Side-chain substitutions in a minibinder against a Bradyrhizobium TIM-barrel protein

The target is a TIM-barrel domain-containing protein from Bradyrhizobium.

Target sequence: MSDIAKGGQLQVYAPSLRSLPEGSLLVMATLPILDWNDCLLRDLLTLDKATSAPHVYAAILMIDPFACWEDIAESLKDAGITGVANFPPASMIERSAAGVPIDAGQELELRRMEWFTSLGFKALFAIASDSEITAAEKRLGSHLDGLIHLPAEALTRTMSEEMELVSLGQHGSSLPMFALLDGTTSKRLA

Starting binder: EDREERRKLRKKWKEFREKSSPPTRRKLWFALAYVENPEEVLKKFKEYIKKVEEEEEEERRRRRR

Every structure and outcome described here comes from computation rather than from measurement.

With R26Q, the predicted association of the binder with the target seems to hold. Arg26, in the binder's second helix, rests against the target's Pro32, and glutamine does the same, while the binder's Tyr34 picks up the target's Val100. This contact apparently needs no positive charge. The starting design remains the current lead.

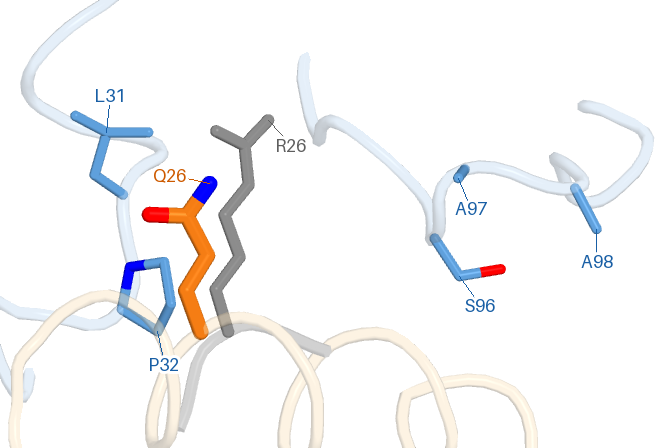
R26Q near the target's Pro32, with the old side chain in gray, the new one in orange and target residues in blue. Each close-up shows one of several predicted models, with close polar atoms joined by dashes; some don't hold up in repeat predictions, and the text doesn't count them.

Applied to the starting design, R3M is predicted to be detrimental to binding. Arg3, in the binder's first helix, lies against the target's Glu70 and forms salt bridges with its Asp71 and Glu74. Methionine is long and flexible but uncharged, and the variant cannot be placed on the target with confidence. Losing the charge that complements this acidic patch is the likely cause, and Arg3 stays.

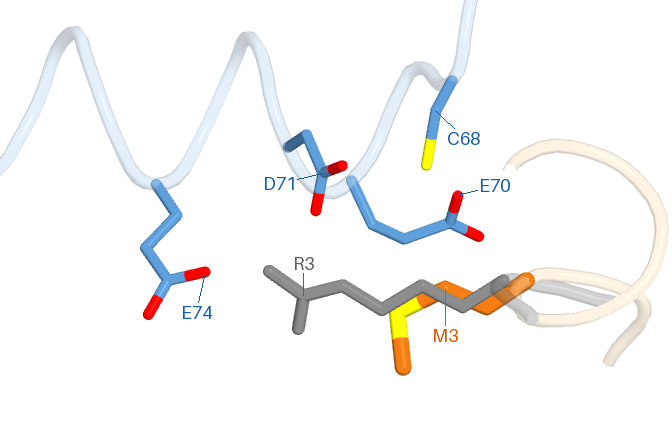
R3M with the target's Cys68, Glu70, Asp71 and Glu74.

If A33R is engineered into the binder, the target is expected to find it a much tighter partner. In the second helix, both alanine and arginine only graze the target's Ile63, Pro65 and Leu108, so their own contacts do not explain the gain. Elsewhere, the binder's Tyr34 now packs against and hydrogen-bonds to the target's Glu94, and its Arg6 forms a salt bridge with the target's Glu70, while its Phe30 leaves the target's Val100. The arginine may help the binder settle into a better fit. This variant becomes the current lead.

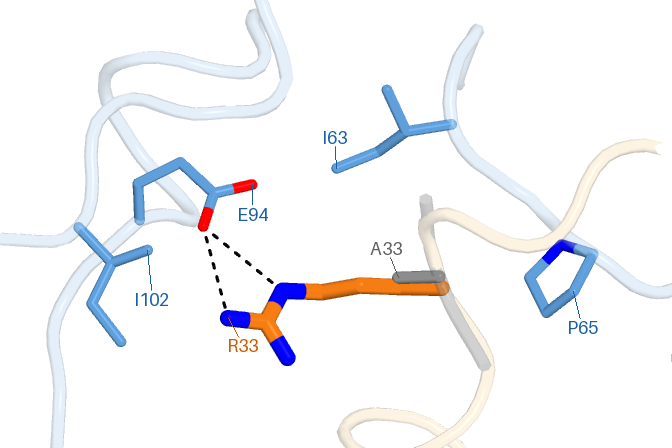
A33R with the target's Ile63, Pro65, Glu94 and Ile102.

In predicted binding, E5T/L9I places above the current lead. Both positions are in the first helix. Neither Glu5 nor Thr5 has a lasting contact with the target, and Ile9 lies against the target's Phe66 as Leu9 did. The binder's Leu28 also comes to rest on Phe66, while its Val41 withdraws from that ring and from the target's Pro65. Rearranged nonpolar packing might help, as might shedding a negative charge near an acidic surface, but the two substitutions cannot be credited separately. Both are carried forward.

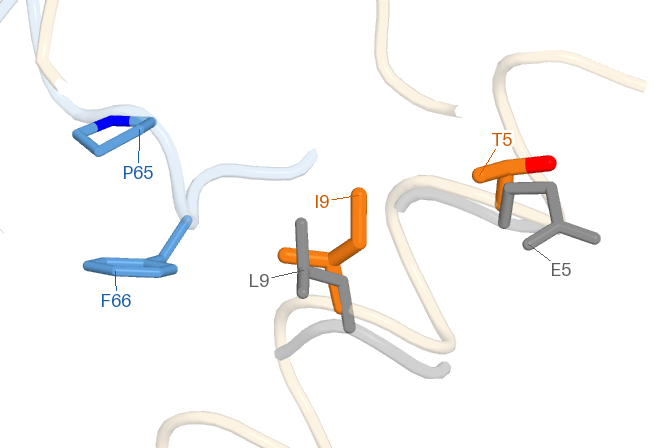
E5T/L9I with the target's Pro65 and Phe66.

The prediction for R10Y is improved binding to the target. Arg10, in the first helix, forms a salt bridge with the target's Asp38. Tyrosine replaces this with a hydrogen bond and packs against both Asp38 and the neighboring Leu41, so it plausibly suits a spot that is part polar and part hydrophobic. The binder's Trp13 gains a hydrogen bond to the backbone of the target's Leu34, and its Arg17 settles against Asp38 as its Lys14 loses a salt bridge there. The binder's Trp29 moves onto the target's Ile33 and, along with Arg26, leaves the target's Pro32. The current lead now carries E5T/L9I/R10Y/A33R.

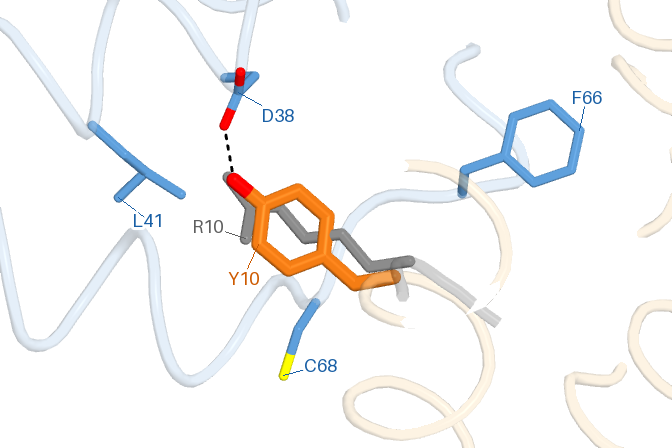
R10Y with the target's Asp38, Leu41, Phe66 and Cys68.

Bearing L32H, the binder is predicted to bind far less strongly. Leu32, in the second helix, sits against Pro65 and Phe66 in a target loop, and with histidine no reliable binding arrangement emerges. A polar, rigid imidazole probably fits these nonpolar rings poorly, as they offer its nitrogens no good hydrogen-bond partner. Leu32 is retained.

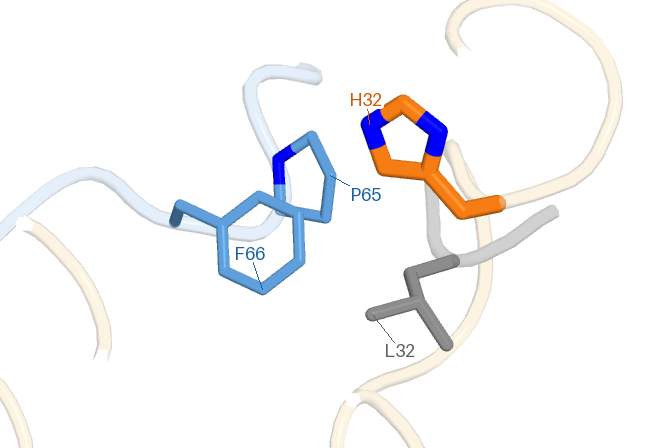
L32H with the target's Pro65 and Phe66.

With V41I, the modelled association seems to hold. Val41, in the binder's third helix, only brushes the target's Pro65, and the larger isoleucine makes fuller contact. However, the binder's Arg6 loses its salt bridge to the target's Glu70 and approaches the like-charged target Arg112, and the binder's Arg17 no longer packs against the target's Asp38. These changes may offset the added contact, and the substitution is not kept.

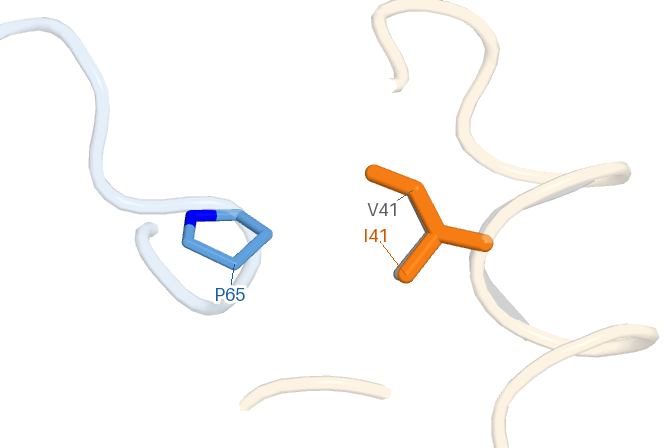
V41I with the target's Pro65.

Applied to the current lead, R33D is predicted to be detrimental to binding. In this lead the binder's Arg33 forms a salt bridge with the target's Glu94, whereas the short, negative aspartate finds no stable partner. The binder also loses the hydrogen bond from Trp13 to the target's Leu34, and the packing of Arg17 and Phe30 against the target's Asp38 and Ile33, respectively. Since arginine outperforms both alanine and aspartate, reach and positive charge seem to suit this position. Arg33 stays.

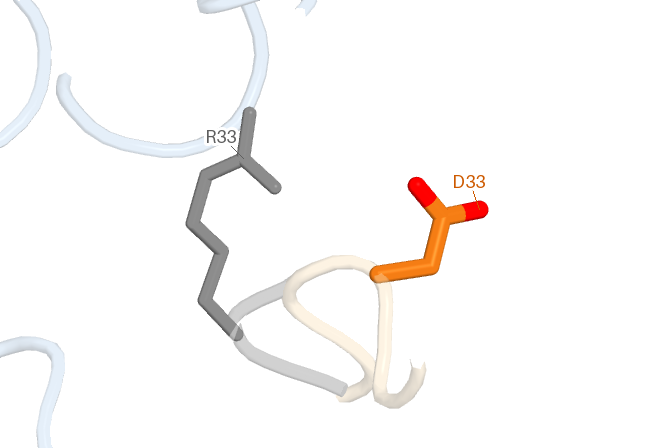
R33D, with the old binder laid onto the new pose and no target residue near enough to be drawn.

If R26Q is engineered into the current lead, the target is expected to find it a looser partner. Here Arg26 makes only glancing contact with the target's Ile33 and Leu34. Gln26 lies against the target's Pro32, which the binder's Trp29 and Phe30 also contact, while its Trp13 loses both its packing and its hydrogen bond with Leu34. A substitution that was neutral in the starting design may now be costly because it disturbs contacts acquired since then. Arg26 is retained.

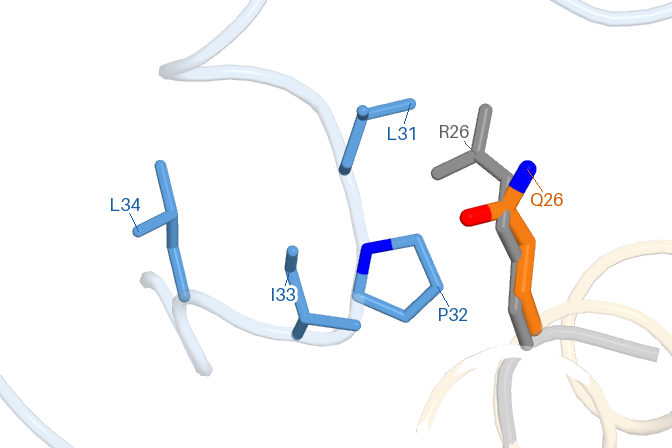
R26Q with the target's Leu31, Pro32, Ile33 and Leu34.

In predicted binding, V35L comes out about level with the current lead. Position 35 lies in the binder loop after the second helix, and both valine and leucine merely skim the target's Arg112. The extra carbon appears to find nothing useful to cover, and the lead is unchanged.

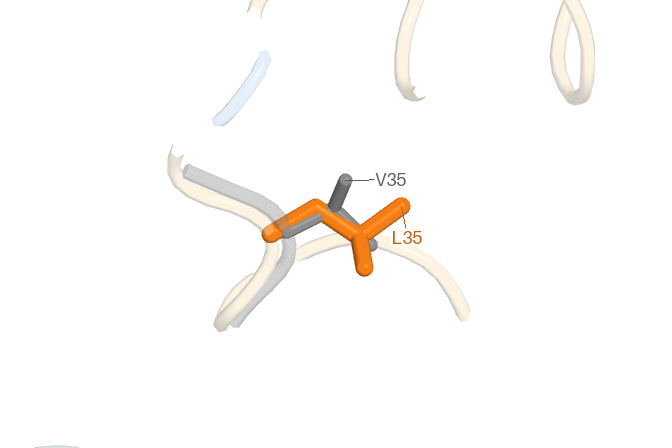
V35L, with no target residue near enough to be drawn.

The prediction for R26Q/L32H is severely impaired binding. The binder shifts on the target, with His32 keeping the target's Pro65 but losing the Phe66 contact that leucine made. Gln26 again meets the target's Pro32, and the binder's Trp13 again parts from the target's Leu34. A restored salt bridge between the binder's Lys14 and the target's Asp38 does not make up for this. Each substitution is unfavorable alone in this lead, L32H the more so, and neither is kept.

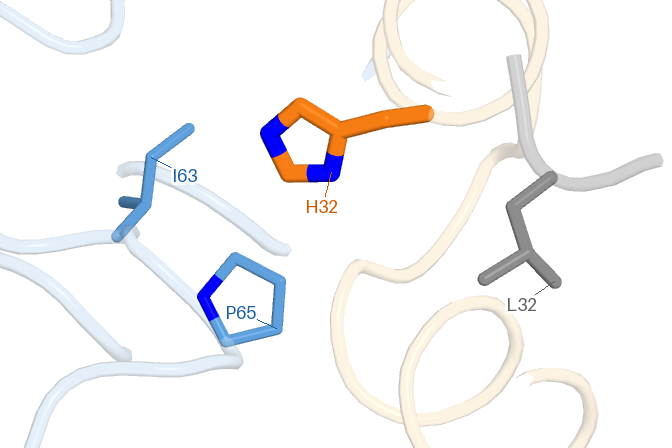
L32H from R26Q/L32H, with the old binder laid onto the new pose and the target's Ile63 and Pro65 drawn.

Bearing R3Y/L32H, the binder is expected to bind far less strongly. The pair removes both the arginine that bridges to the target's Asp71 and Glu74 and the leucine that covers its Pro65 and Phe66, and the variant's position on the target is uncertain. L32H alone causes a comparable loss, so little can be learned about Tyr3. The current lead stands.

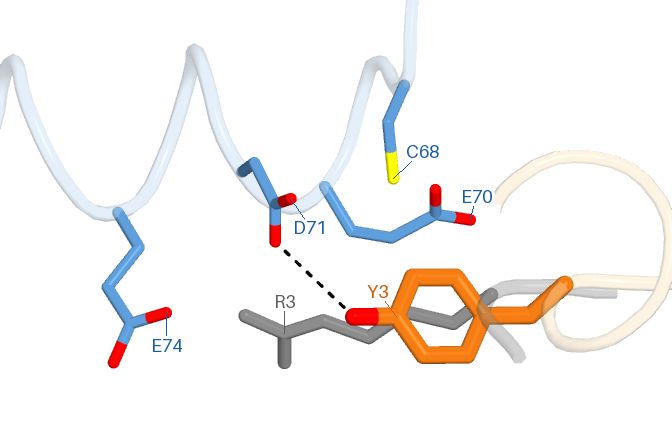
R3Y from R3Y/L32H, with the target's Cys68, Glu70, Asp71 and Glu74.

With R3Y/W13H, the predicted association seems to deteriorate sharply. Trp13, in the binder's first helix, packs against the target's Leu34 and Phe66 and hydrogen-bonds to the Leu34 backbone. The smaller, more polar histidine is unlikely to do all of this, and Tyr3 cannot form the salt bridges of arginine. No trustworthy complex emerges, and the loss cannot be assigned to either substitution alone. Both are discarded.

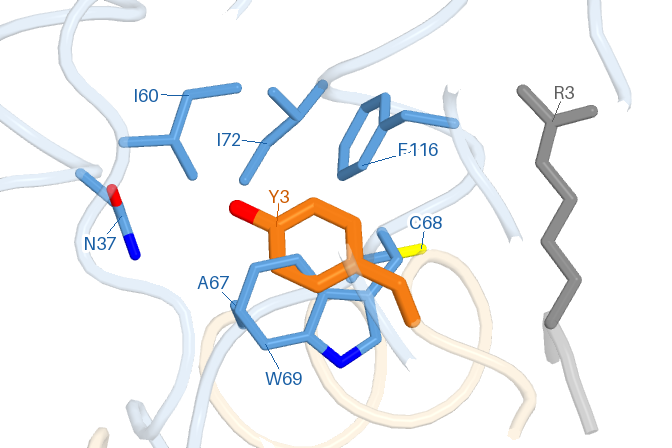
R3Y from R3Y/W13H, with the variant laid onto the earlier design's pose and target residues including Ala67, Cys68, Trp69 and Ile72 drawn.

Applied to the current lead, R3Y/R26Q is predicted to be detrimental to binding. Tyr3 packs against the target's Cys68 and Glu70 and hydrogen-bonds to its Asp71, in place of the salt bridges to Asp71 and Glu74. Gln26 lies on the target's Pro32 and Ile33, and the binder's Trp13 trades the target's Leu34 for a hydrogen bond to its Asp35. Tyrosine can thus be accommodated at position 3, but R26Q is already unfavorable alone, so the tyrosine's own effect is unclear. Neither is carried forward.

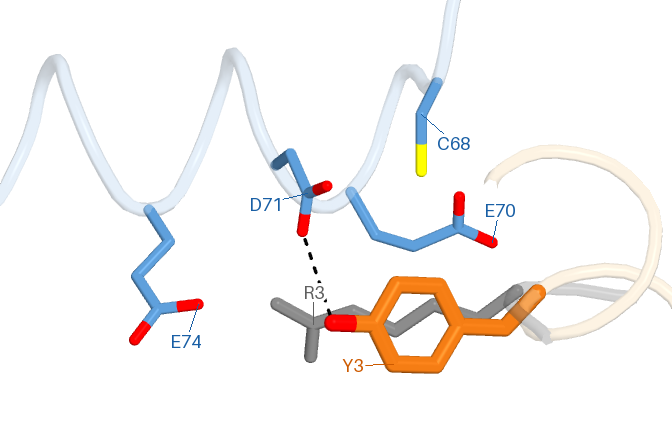
R3Y from R3Y/R26Q, with the target's Cys68, Glu70, Asp71 and Glu74.

If R7Y/L32M is engineered into the binder, the target is expected to find it a much looser partner. Arg7, in the first helix, forms a salt bridge with the target's Asp71, whereas tyrosine only grazes that residue and the target's Cys68. Met32 keeps the contacts of leucine with the target's Pro65 and Phe66. The lost salt bridge is the more visible change, but the flexible methionine may also fit less well, and neither is tested alone. The lead keeps Arg7 and Leu32.

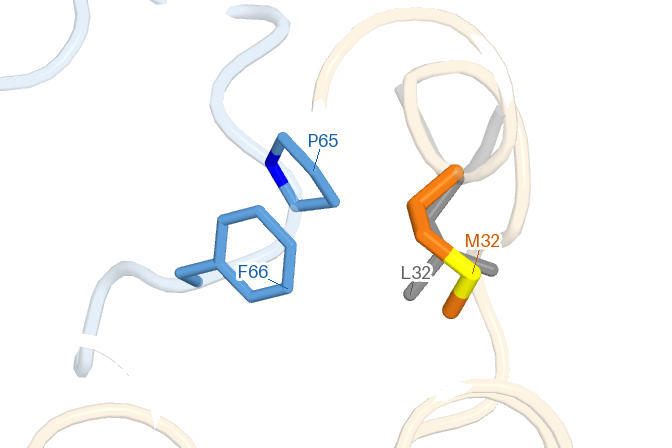
L32M from R7Y/L32M, with the target's Pro65 and Phe66.

The best design overall carries E5T/L9I/R10Y/A33R. It is predicted to bind far better than the starting design, with a confidently modelled interface.

Final binder: EDRETRRKIYKKWKEFREKSSPPTRRKLWFALRYVENPEEVLKKFKEYIKKVEEEEEEERRRRRR

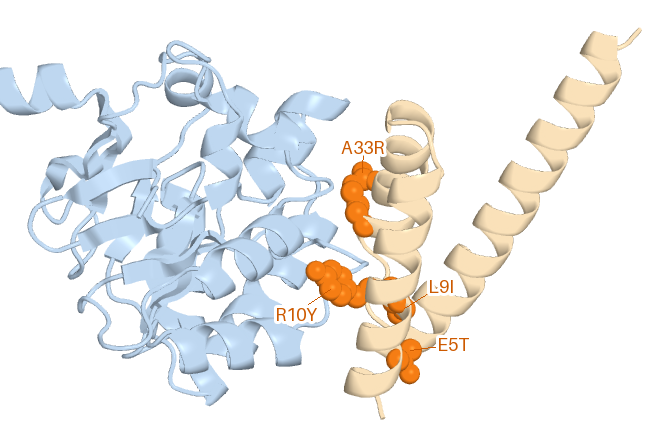
The whole final complex, with the target in pale blue, the binder in pale orange and side chains that differ from the start as orange spheres.

The predictions favor a binder with a nonpolar center and positive charges around it. The target's Phe66 is enclosed by the binder's Ile9, Trp13, Leu28, Trp29, Leu32 and Phe45, with Trp29 and Leu32 also covering the target's Pro65. The binder's Trp29 and Phe30 extend this packing to the target's Ile33 and Ile93. Position 32 does best with leucine among the residues tried, and histidine there is to be avoided.

The target's acidic side chains are met by binder arginines: Arg3 at Asp71 and Glu74, Arg6 at Glu70, Arg7 at Asp71, Arg17 at Asp35 and Asp38, and Arg33 at Glu94. The clearest evidence is at positions 3 and 33, where methionine and aspartate, respectively, weaken predicted binding. The charges are reversed where the binder's Glu36 pairs with the target's Arg111.

Where polar and nonpolar surface meet, the predictions favor aromatic side chains that also hydrogen-bond: the binder's Tyr10, which outperforms arginine at the target's Asp38 and Leu41, its Trp13 at the target's Leu34, and its Tyr34 at the target's Glu94. Once these contacts are in place, binder position 26 is better left as arginine than changed to glutamine, and slightly larger side chains at positions 35 and 41 bring no predicted gain.